Client: The target is a CoA-binding domain-containing protein from Bacteroidota, possibly just one domain of it: MKRTLIIGASVNPSRYANIAANKLVAFGHQILLLGLKKGTLLGETIQTEKVNWENVDTVTLYINPTRQPEYYDYIISLNPKRVIFNPGTENAEFQSILLSKNIIPVEACTLVMLVTGQY

The starting binder is a nanobody: QVQLQQSGGGLVQAGGSLRLSCAASGRLSDDSFVGWFRQAPGKEREFVGGILNAGGRITYADSVRGRFTISRDDAKATVYLQMNSLKPEDTAVYYCATPDLRRLLPPDKQFDIWGQGTQVTVSS

In silico complex, binder last:
Amino acid sequence: MKRTLIIGASVNPSRYANIAANKLVAFGHQILLLGLKKGTLLGETIQTEKVNWENVDTVTLYINPTRQPEYYDYIISLNPKRVIFNPGTENAEFQSILLSKNIIPVEACTLVMLVTGQY
Amino acid sequence: QVQLQQSGGGLVQAGGSLRLSCAASGRLSDDSFVGWFRQAPGKEREFVGGILNAGGRITYADSVRGRFTISRDDAKATVYLQMNSLKPEDTAVYYCATPDLRRLLPPDKQFDIWGQGTQVTVSS
């Protein structure tokens, strides 16, 4: 079980972040949700403010690279084991920063990692 | 519905190489993933490696990392599994498969479109 923060969370079922939230729970993982619009998904609240969560194993990014800089310090402060860069979210600058903080950057698709047993 | 047609395979000596092909009958969506699996006699089917259509990201199982490579030919809608440095324990029926990543399915049923299977036999 890997306690996972989804950044870019949405209640819109057509969004990959929403599908990822559903699969994460189906595969037995706890989810934490941060997004632009408040809402409820799988019994969890989508926060619009940066909550100081504890024991975050994984952060999975569903926000484009141009929106990521405002989250650098926040994500580092959570001290996750890894950060997943889903397709379209790749960011060499942030990946370099994460490596310097002993946080593993992973260029992968969260959905693929789940269905292949690589999560 | 997309159908997957496999080709390649056969008998090879240990240390040899084979290339398997998995051709899709139609256009794959950007969110499709083509995975390779194998099943040896009396064993459960296991993941080998695969490629995400959008961006071309490739994933390998640890047991084959460094020996097998995956590539694709977008014009032919075909994914290839190049198997090098083959060992007798690589002997199996190899399948390609694609999941509906957008559907919420039980974890053990995520892949619902399968190729017909290709025998690979590696002699000692």
């Amino acid at each position: 079980m890997k306690r996972t923060l989804i950044i870019g969370a949405s209640v819109n079922p057509s969004r990959y972040a929403n599908i990822a939230a559903n699969k994460l729970v189906a595969f037995g993982h706890q989810i934490l949700l941060l997004g632009l619009k408040k809402g409820t998904l799988l019994g969890e609240t989508i926060q619009t403010e940066k909550v100081n969560w504890e024991n975050v194993d994984t952060v999975t990014l569903y926000i484009n690279p141009t929106r990521q800089p405002e989250y650098y310090d926040y994500i580092i402060s959570l001290n996750p084991k890894r950060v997943i860069f889903n397709p379209g979210t790749e960011n060499a600058e942030f990946q370099s920063i994460l490596l310097s903080k002993n946080i593993i950057p992973v260029e992968a698709c969260t959905l693929v990692m789940l269905v292949t047993g690589q999560y | 519905q997309v159908q997957l047609q496999q080709s390649g395979g056969g008998l090879v000596q240990a240390g040899g190489s084979l290339r398997l092909s998995c051709a899709a009958s139609g256009r794959l969506s950007d969110d499709s993933f083509v995975g390779w699996f194998r099943q040896a006699p009396g064993k459960e089917r296991e993941f080998v490696g695969g490629i995400l259509n959008a961006g071309g990201r490739i994933t390998y199982a640890d047991s084959v990392r460094g020996r097998f490579t995956i590539s694709r030919d977008d014009a032919k809608a075909t994914v290839y599994l190049q198997m090098n440095s083959l060992k007798p324990e690589d002997t199996a029926v190899y399948y390609c498969a694609t999941p509906d990543l957008r559907r919420l399915l039980p974890p053990d049923k995520q892949f619902d479109i399968w190729g017909q299977g290709t025998q690979v036999t590696v002699s000692s």

How does it sit?

Consultant: All structures and binding effects here are computed, not measured. Numbering is sequential along each chain. The binder's CDR3 lies across target helices, touching Ile19, Asn22, Lys23, Phe27, Leu111, Val112 and Val115. From CDR1, Asp31 meets target Tyr16, and Phe33 rests on target Val112 and Thr116. Framework Phe47 touches target Thr116 and Gln118, while CDR2 reaches the region around target Ala108.

Client: The first variant combines Asp31Glu and Leu101Ile. Asp31 hydrogen-bonds to target Tyr16. In CDR3, Leu101 contacts target Leu111, Val112 and Val115, and its backbone bonds to Lys23. What happens?

Consultant: It underperforms in silico by a wide margin, and no reliable binding arrangement emerges. A longer acid or a beta-branched side chain may spoil a close fit, but neither change can be singled out.

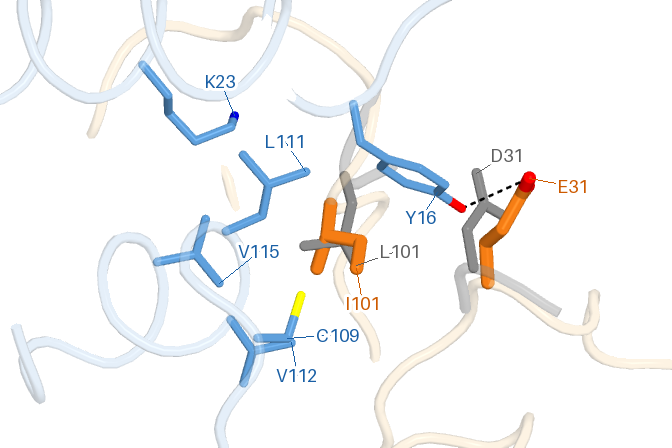
Asp31Glu and Leu101Ile near target Tyr16, Lys23, Leu111, Val112 and Val115, with old side chains gray, new ones orange and target residues blue. Here and below, any dashes link polar atoms that lie close in one sampled model; a bond that most other predictions lack is treated as absent in the text.

Client: What about Asp112Thr? The binder's Asp112, in CDR3, has no lasting contact with the target.

Consultant: It outperforms the starting design in silico and becomes the parent sequence. Thr112 makes no stable contact either, but binder Pro99 now touches target Val115, and binder Arg102 hydrogen-bonds to target Tyr16. The effect is presumably indirect, through the loop's shape or charge.

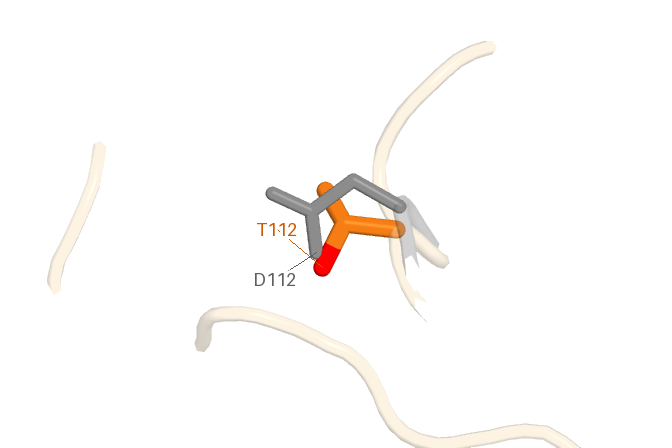
Asp112Thr, with no target residue near enough to draw.

Client: Next is Gln110Trp. This CDR3 glutamine hydrogen-bonds to target Lys23 and lies against Phe27 and Val115.

Consultant: That is computed to be strongly unfavorable, and the binder's placement becomes uncertain. Tryptophan is probably too bulky here, and it cannot offer lysine a side-chain oxygen.

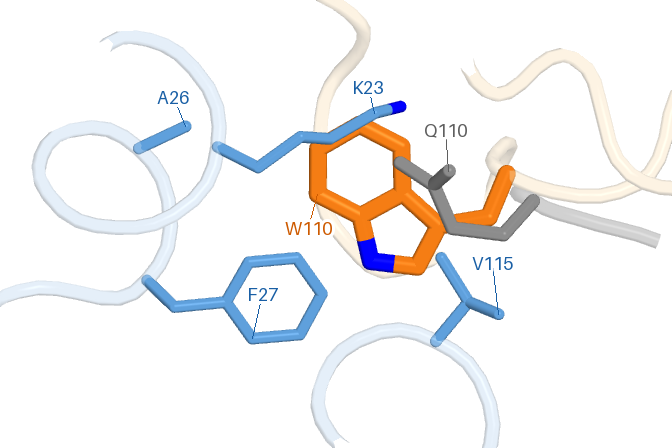
Gln110Trp beside target Lys23, Ala26, Phe27 and Val115.

Client: And Arg57Tyr, in CDR2? The arginine forms a salt bridge with target Glu90, bonds to the backbone of Phe85 and Ala108, and touches Pro87, Glu107 and Ala108.

Consultant: This variant greatly outperforms the parent sequence in silico and replaces it. Tyr57 settles against target Ala108, Cys109 and Val112, and binder Thr59 gains a hydrogen bond to target Gln118. Binder Pro99 and Leu101 lose their contacts with target Val115 and Val112, respectively. Covering this nonpolar patch with a ring seems worth more than arginine's polar network, perhaps because exposed polar groups are already well served by water.

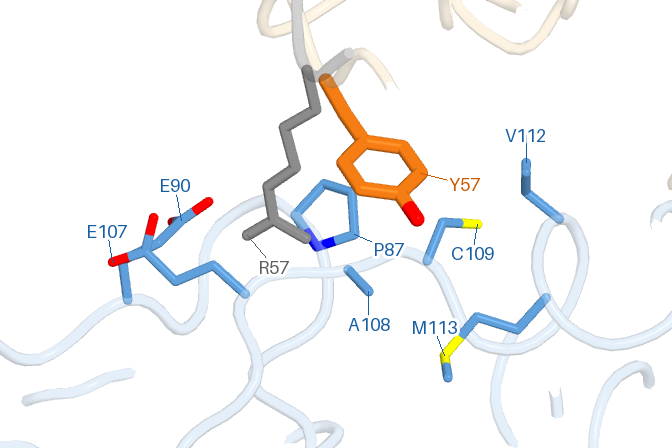
Arg57Tyr with target Pro87, Glu90, Glu107, Ala108, Cys109 and Val112.

Client: How do Phe33Leu and Leu104Phe fare together? Phe33 covers target Val112 and Thr116; Leu104, in CDR3, touches target Asn22 and Lys23.

Consultant: The pair is computed to be highly unfavorable. Leu33 keeps only Val112, and Phe104 only Asn22. The smaller leucine may leave a gap over Thr116, though this variant alone cannot separate the changes.

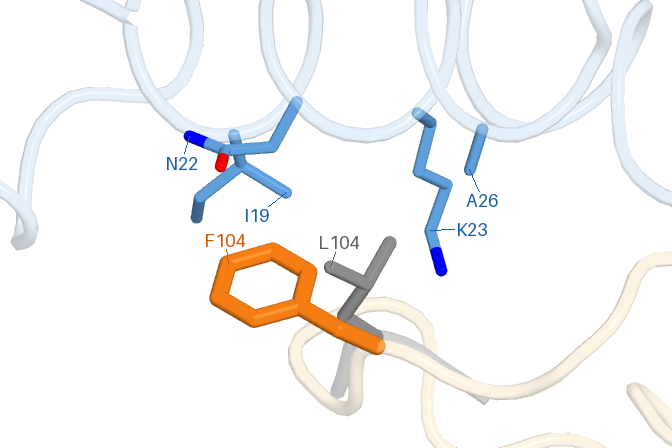
Leu104Phe near target Ile19, Asn22, Lys23 and Ala26.

Client: Suppose we combine Tyr57Ile with Leu104Trp, replacing the ring on target Ala108, Cys109 and Val112 and the leucine on Asn22 and Lys23?

Consultant: In silico, that underperforms badly. Ile57 touches target Pro87 instead, Trp104 retains just Asn22, and binder Thr59 loses its bond to target Gln118. Isoleucine may lack the shape to cover the patch, but tryptophan could share the blame.

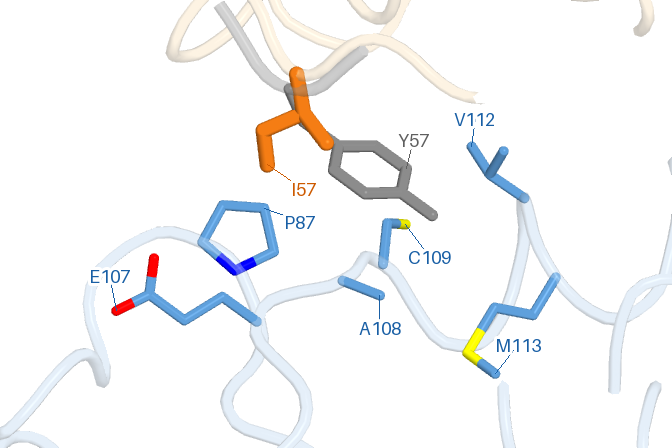
Tyr57Ile with target Pro87, Ala108, Cys109 and Val112.

Client: What of Tyr57Gly alone, at that same Ala108, Cys109 and Val112 patch?

Consultant: It is computed to be very unfavorable. Gly57 holds no contact, and the bond from binder Thr59 to target Gln118 disappears again. This suggests the ring both covers the patch and helps position CDR2.

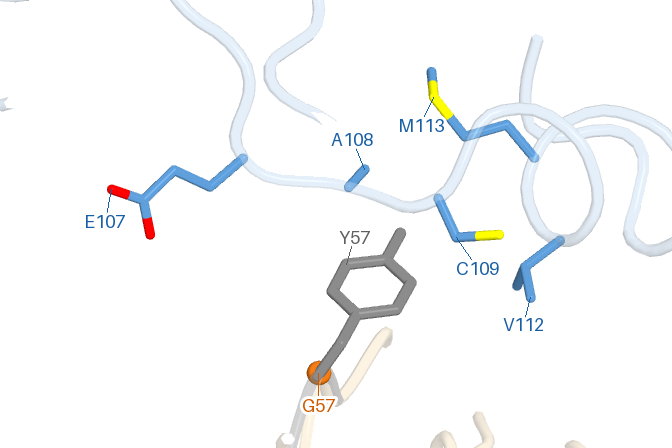
Tyr57Gly by target Ala108, Cys109 and Val112.

Client: Then Gln110Glu, where the binder's glutamine meets target Lys23, Phe27 and Val115?

Consultant: The change is computed to be roughly neutral, so the parent sequence keeps glutamine. Glu110 forms a salt bridge with Lys23 and still touches Phe27 and Val115. Its similar shape probably preserves the fit, while the cost of drawing a charge out of water may cancel the added attraction.

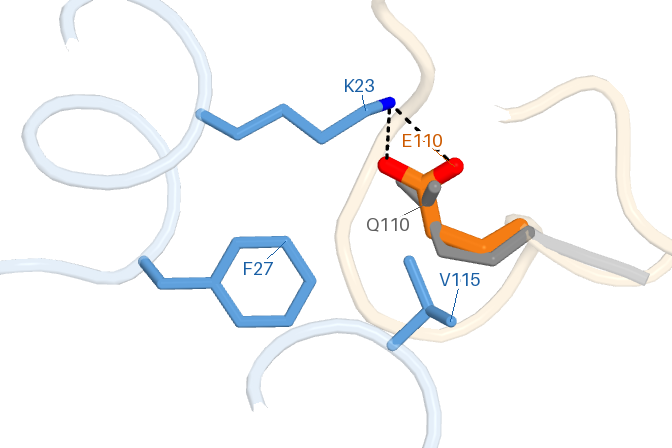
Gln110Glu beside target Lys23, Phe27 and Val115.

Client: Consider Tyr57Ser with Arg103Ser. Tyr57 sits on target Ala108, Cys109 and Val112, and CDR3's Arg103 bonds to target Lys23 through its backbone.

Consultant: This variant underperforms severely in silico. Ser103 preserves the backbone bond, but Ser57 makes no lasting contact. Binder Asp31 and Thr59 lose their hydrogen bonds to target Tyr16 and Gln118, and binder Leu104 leaves target Lys23. Given the glycine result, losing the ring is the likelier cause.

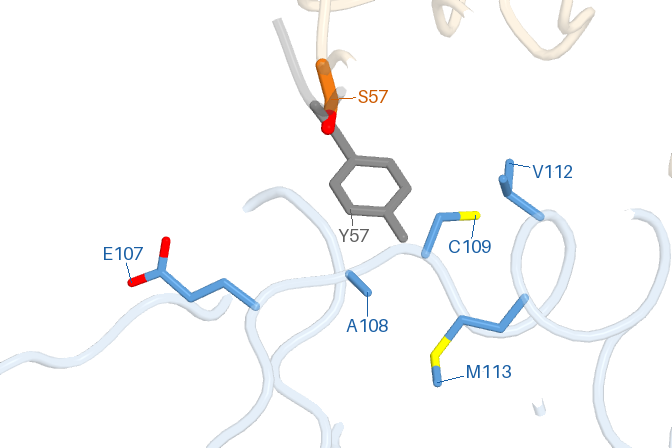
Tyr57Ser near target Ala108, Cys109 and Val112.

Client: And Tyr57Lys, putting a positive charge where the ring meets that target patch?

Consultant: The computed effect is sharply unfavorable. Lys57 forms a salt bridge with target Glu107 and leaves the patch. Binder Pro99 and Leu101 regain target Val115 and Val112, while binder Thr59 loses target Gln118. As with arginine, charge pairing appears a poor substitute for the ring.

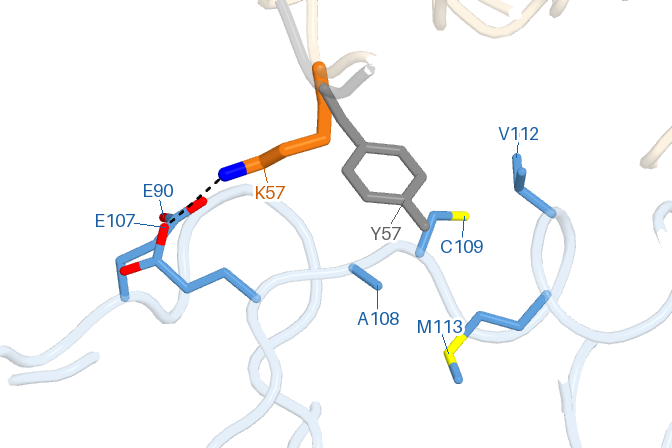
Tyr57Lys with target Glu90, Glu107, Ala108, Cys109 and Val112.

Client: What about Ala54Arg plus Pro99Ala? Ala54, in CDR2, has no consistent target contact, and Pro99, in CDR3, only grazes target Val115.

Consultant: Together they outperform the parent sequence in silico, and both are carried forward. Arg54 just brushes target Tyr16, and Ala99 makes no stable contact. Such faint contacts don't explain the gain, and neither change can claim it alone.

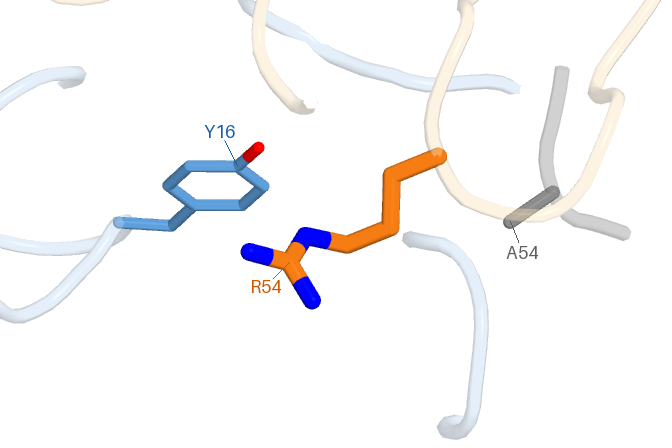
Ala54Arg near target Tyr16.

Client: Now Asp100Arg with Arg103Lys, both in CDR3. Asp100 skims target Lys23, and Arg103 has its backbone bond to that lysine.

Consultant: In silico, it performs about as well as the parent sequence, which stays. Arg100 also skims Lys23, and Lys103 keeps the backbone bond. Binder Asp31 loses contact with target Tyr16 at no evident net cost, so that interaction may be dispensable.

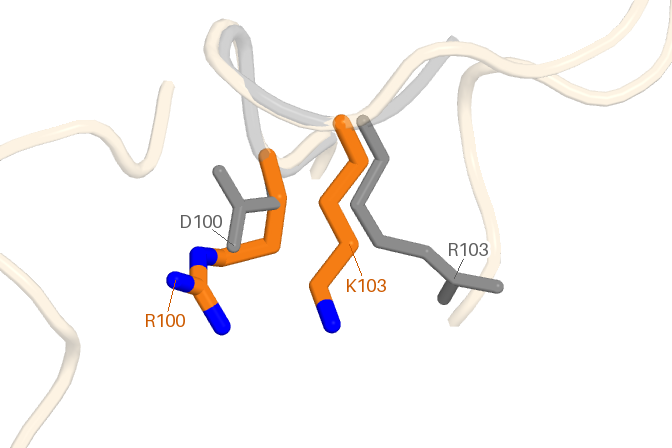
Asp100Arg and Arg103Lys, with no target residue close enough to show.

Client: How does Leu104Phe do alone, replacing the leucine against target Asn22 and Lys23?

Consultant: It is computed to make little difference and isn't kept. Phe104 touches target Ile19 and Asn22, trading one contact for another. That points to Phe33Leu as the trouble in the earlier pair, although the parent sequence has changed since then.

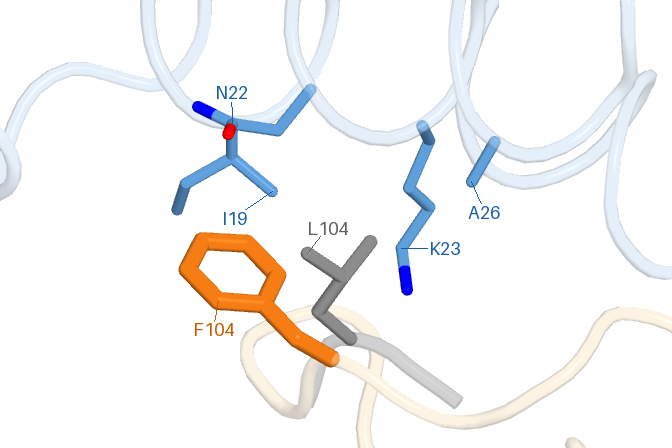
Leu104Phe alongside target Ile19, Asn22, Lys23 and Ala26.

Client: And Leu104Asp, at the same spot by target Asn22 and Lys23?

Consultant: It roughly matches the parent sequence in silico, so leucine remains. Asp104 has no persistent target contact, suggesting that packing here contributes little to predicted binding.

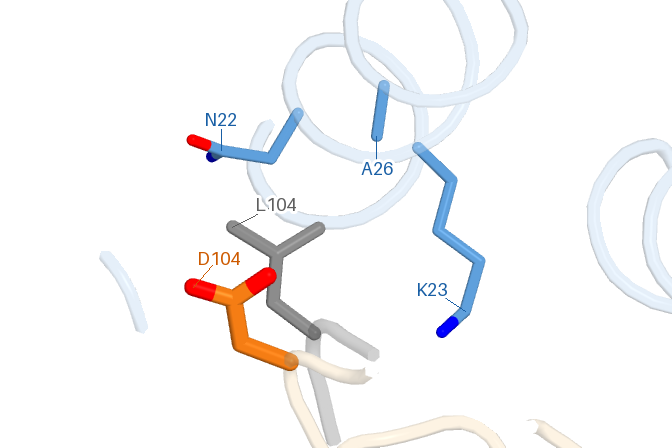
Leu104Asp near target Asn22, Lys23 and Ala26.

Client: What does Asp100Tyr do, given the binder aspartate's faint contact with target Lys23?

Consultant: The computed result is essentially unchanged, and the parent sequence stands. Tyr100 finds no regular partner on the target. An aromatic ring probably helps only where it has a surface to cover.

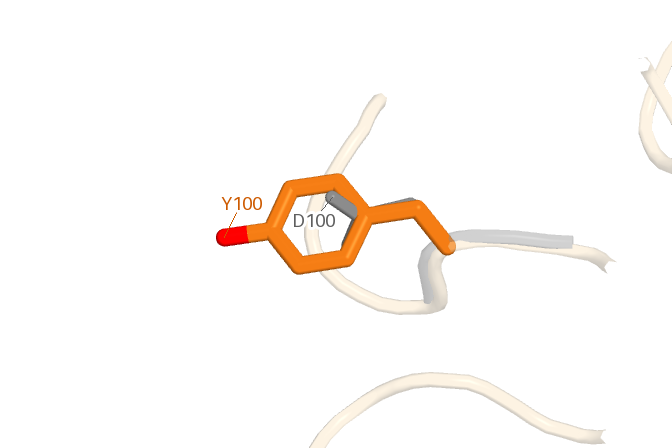
Asp100Tyr, with no target residue within drawing range.

Client: And Arg103Asp, reversing the charge of a binder residue whose backbone bonds to target Lys23?

Consultant: This too is computed to be about neutral and is not adopted. Asp103 keeps the bond, as serine and lysine do, so the backbone seems to matter more than the side chain.

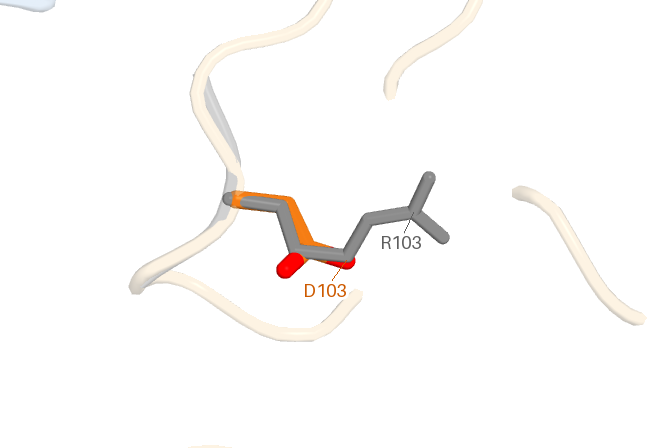
Arg103Asp, with no target residue nearby to display.

Client: Which design is best overall?

Consultant: The one carrying Ala54Arg, Arg57Tyr, Pro99Ala and Asp112Thr. It far outperforms the starting design in silico, with a confidently predicted interface: QVQLQQSGGGLVQAGGSLRLSCAASGRLSDDSFVGWFRQAPGKEREFVGGILNRGGYITYADSVRGRFTISRDDAKATVYLQMNSLKPEDTAVYYCATADLRRLLPPDKQFTIWGQGTQVTVSS

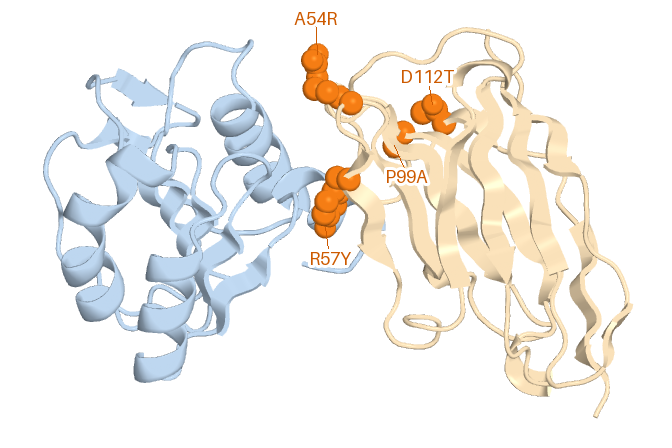
The final complex, with the target pale blue, the binder pale orange and side chains that differ from the start as orange spheres.

Client: So what does this target want from a binder?

Consultant: The predictions most clearly favor tyrosine at binder position 57, covering target Ala108, Cys109 and Val112, with binder Thr59 and the Tyr60 backbone bonding to target Gln118. They favor keeping the nonpolar contacts of binder Phe33, Phe47, Leu101, Pro107 and Phe111, spread over target Phe27, Leu111, Val112, Val115 and Thr116, though none of these is tested alone. Target Lys23 takes hydrogen bonds from the binder backbone at 101 and 103, and suits glutamine or glutamate at 110. Binder Arg102 reaches target Ser14, Tyr16 and Ile19.

Away from the main contacts, the predictions favor Thr112 and the Arg54 and Ala99 pair in the binder, while positions 100, 103 and 104 look tolerant. They argue against small or positively charged residues at 57, tryptophan at 110, Asp31Glu combined with Leu101Ile, and probably leucine at 33. Here, fitting the nonpolar surface is expected to do more for binding than adding a salt bridge.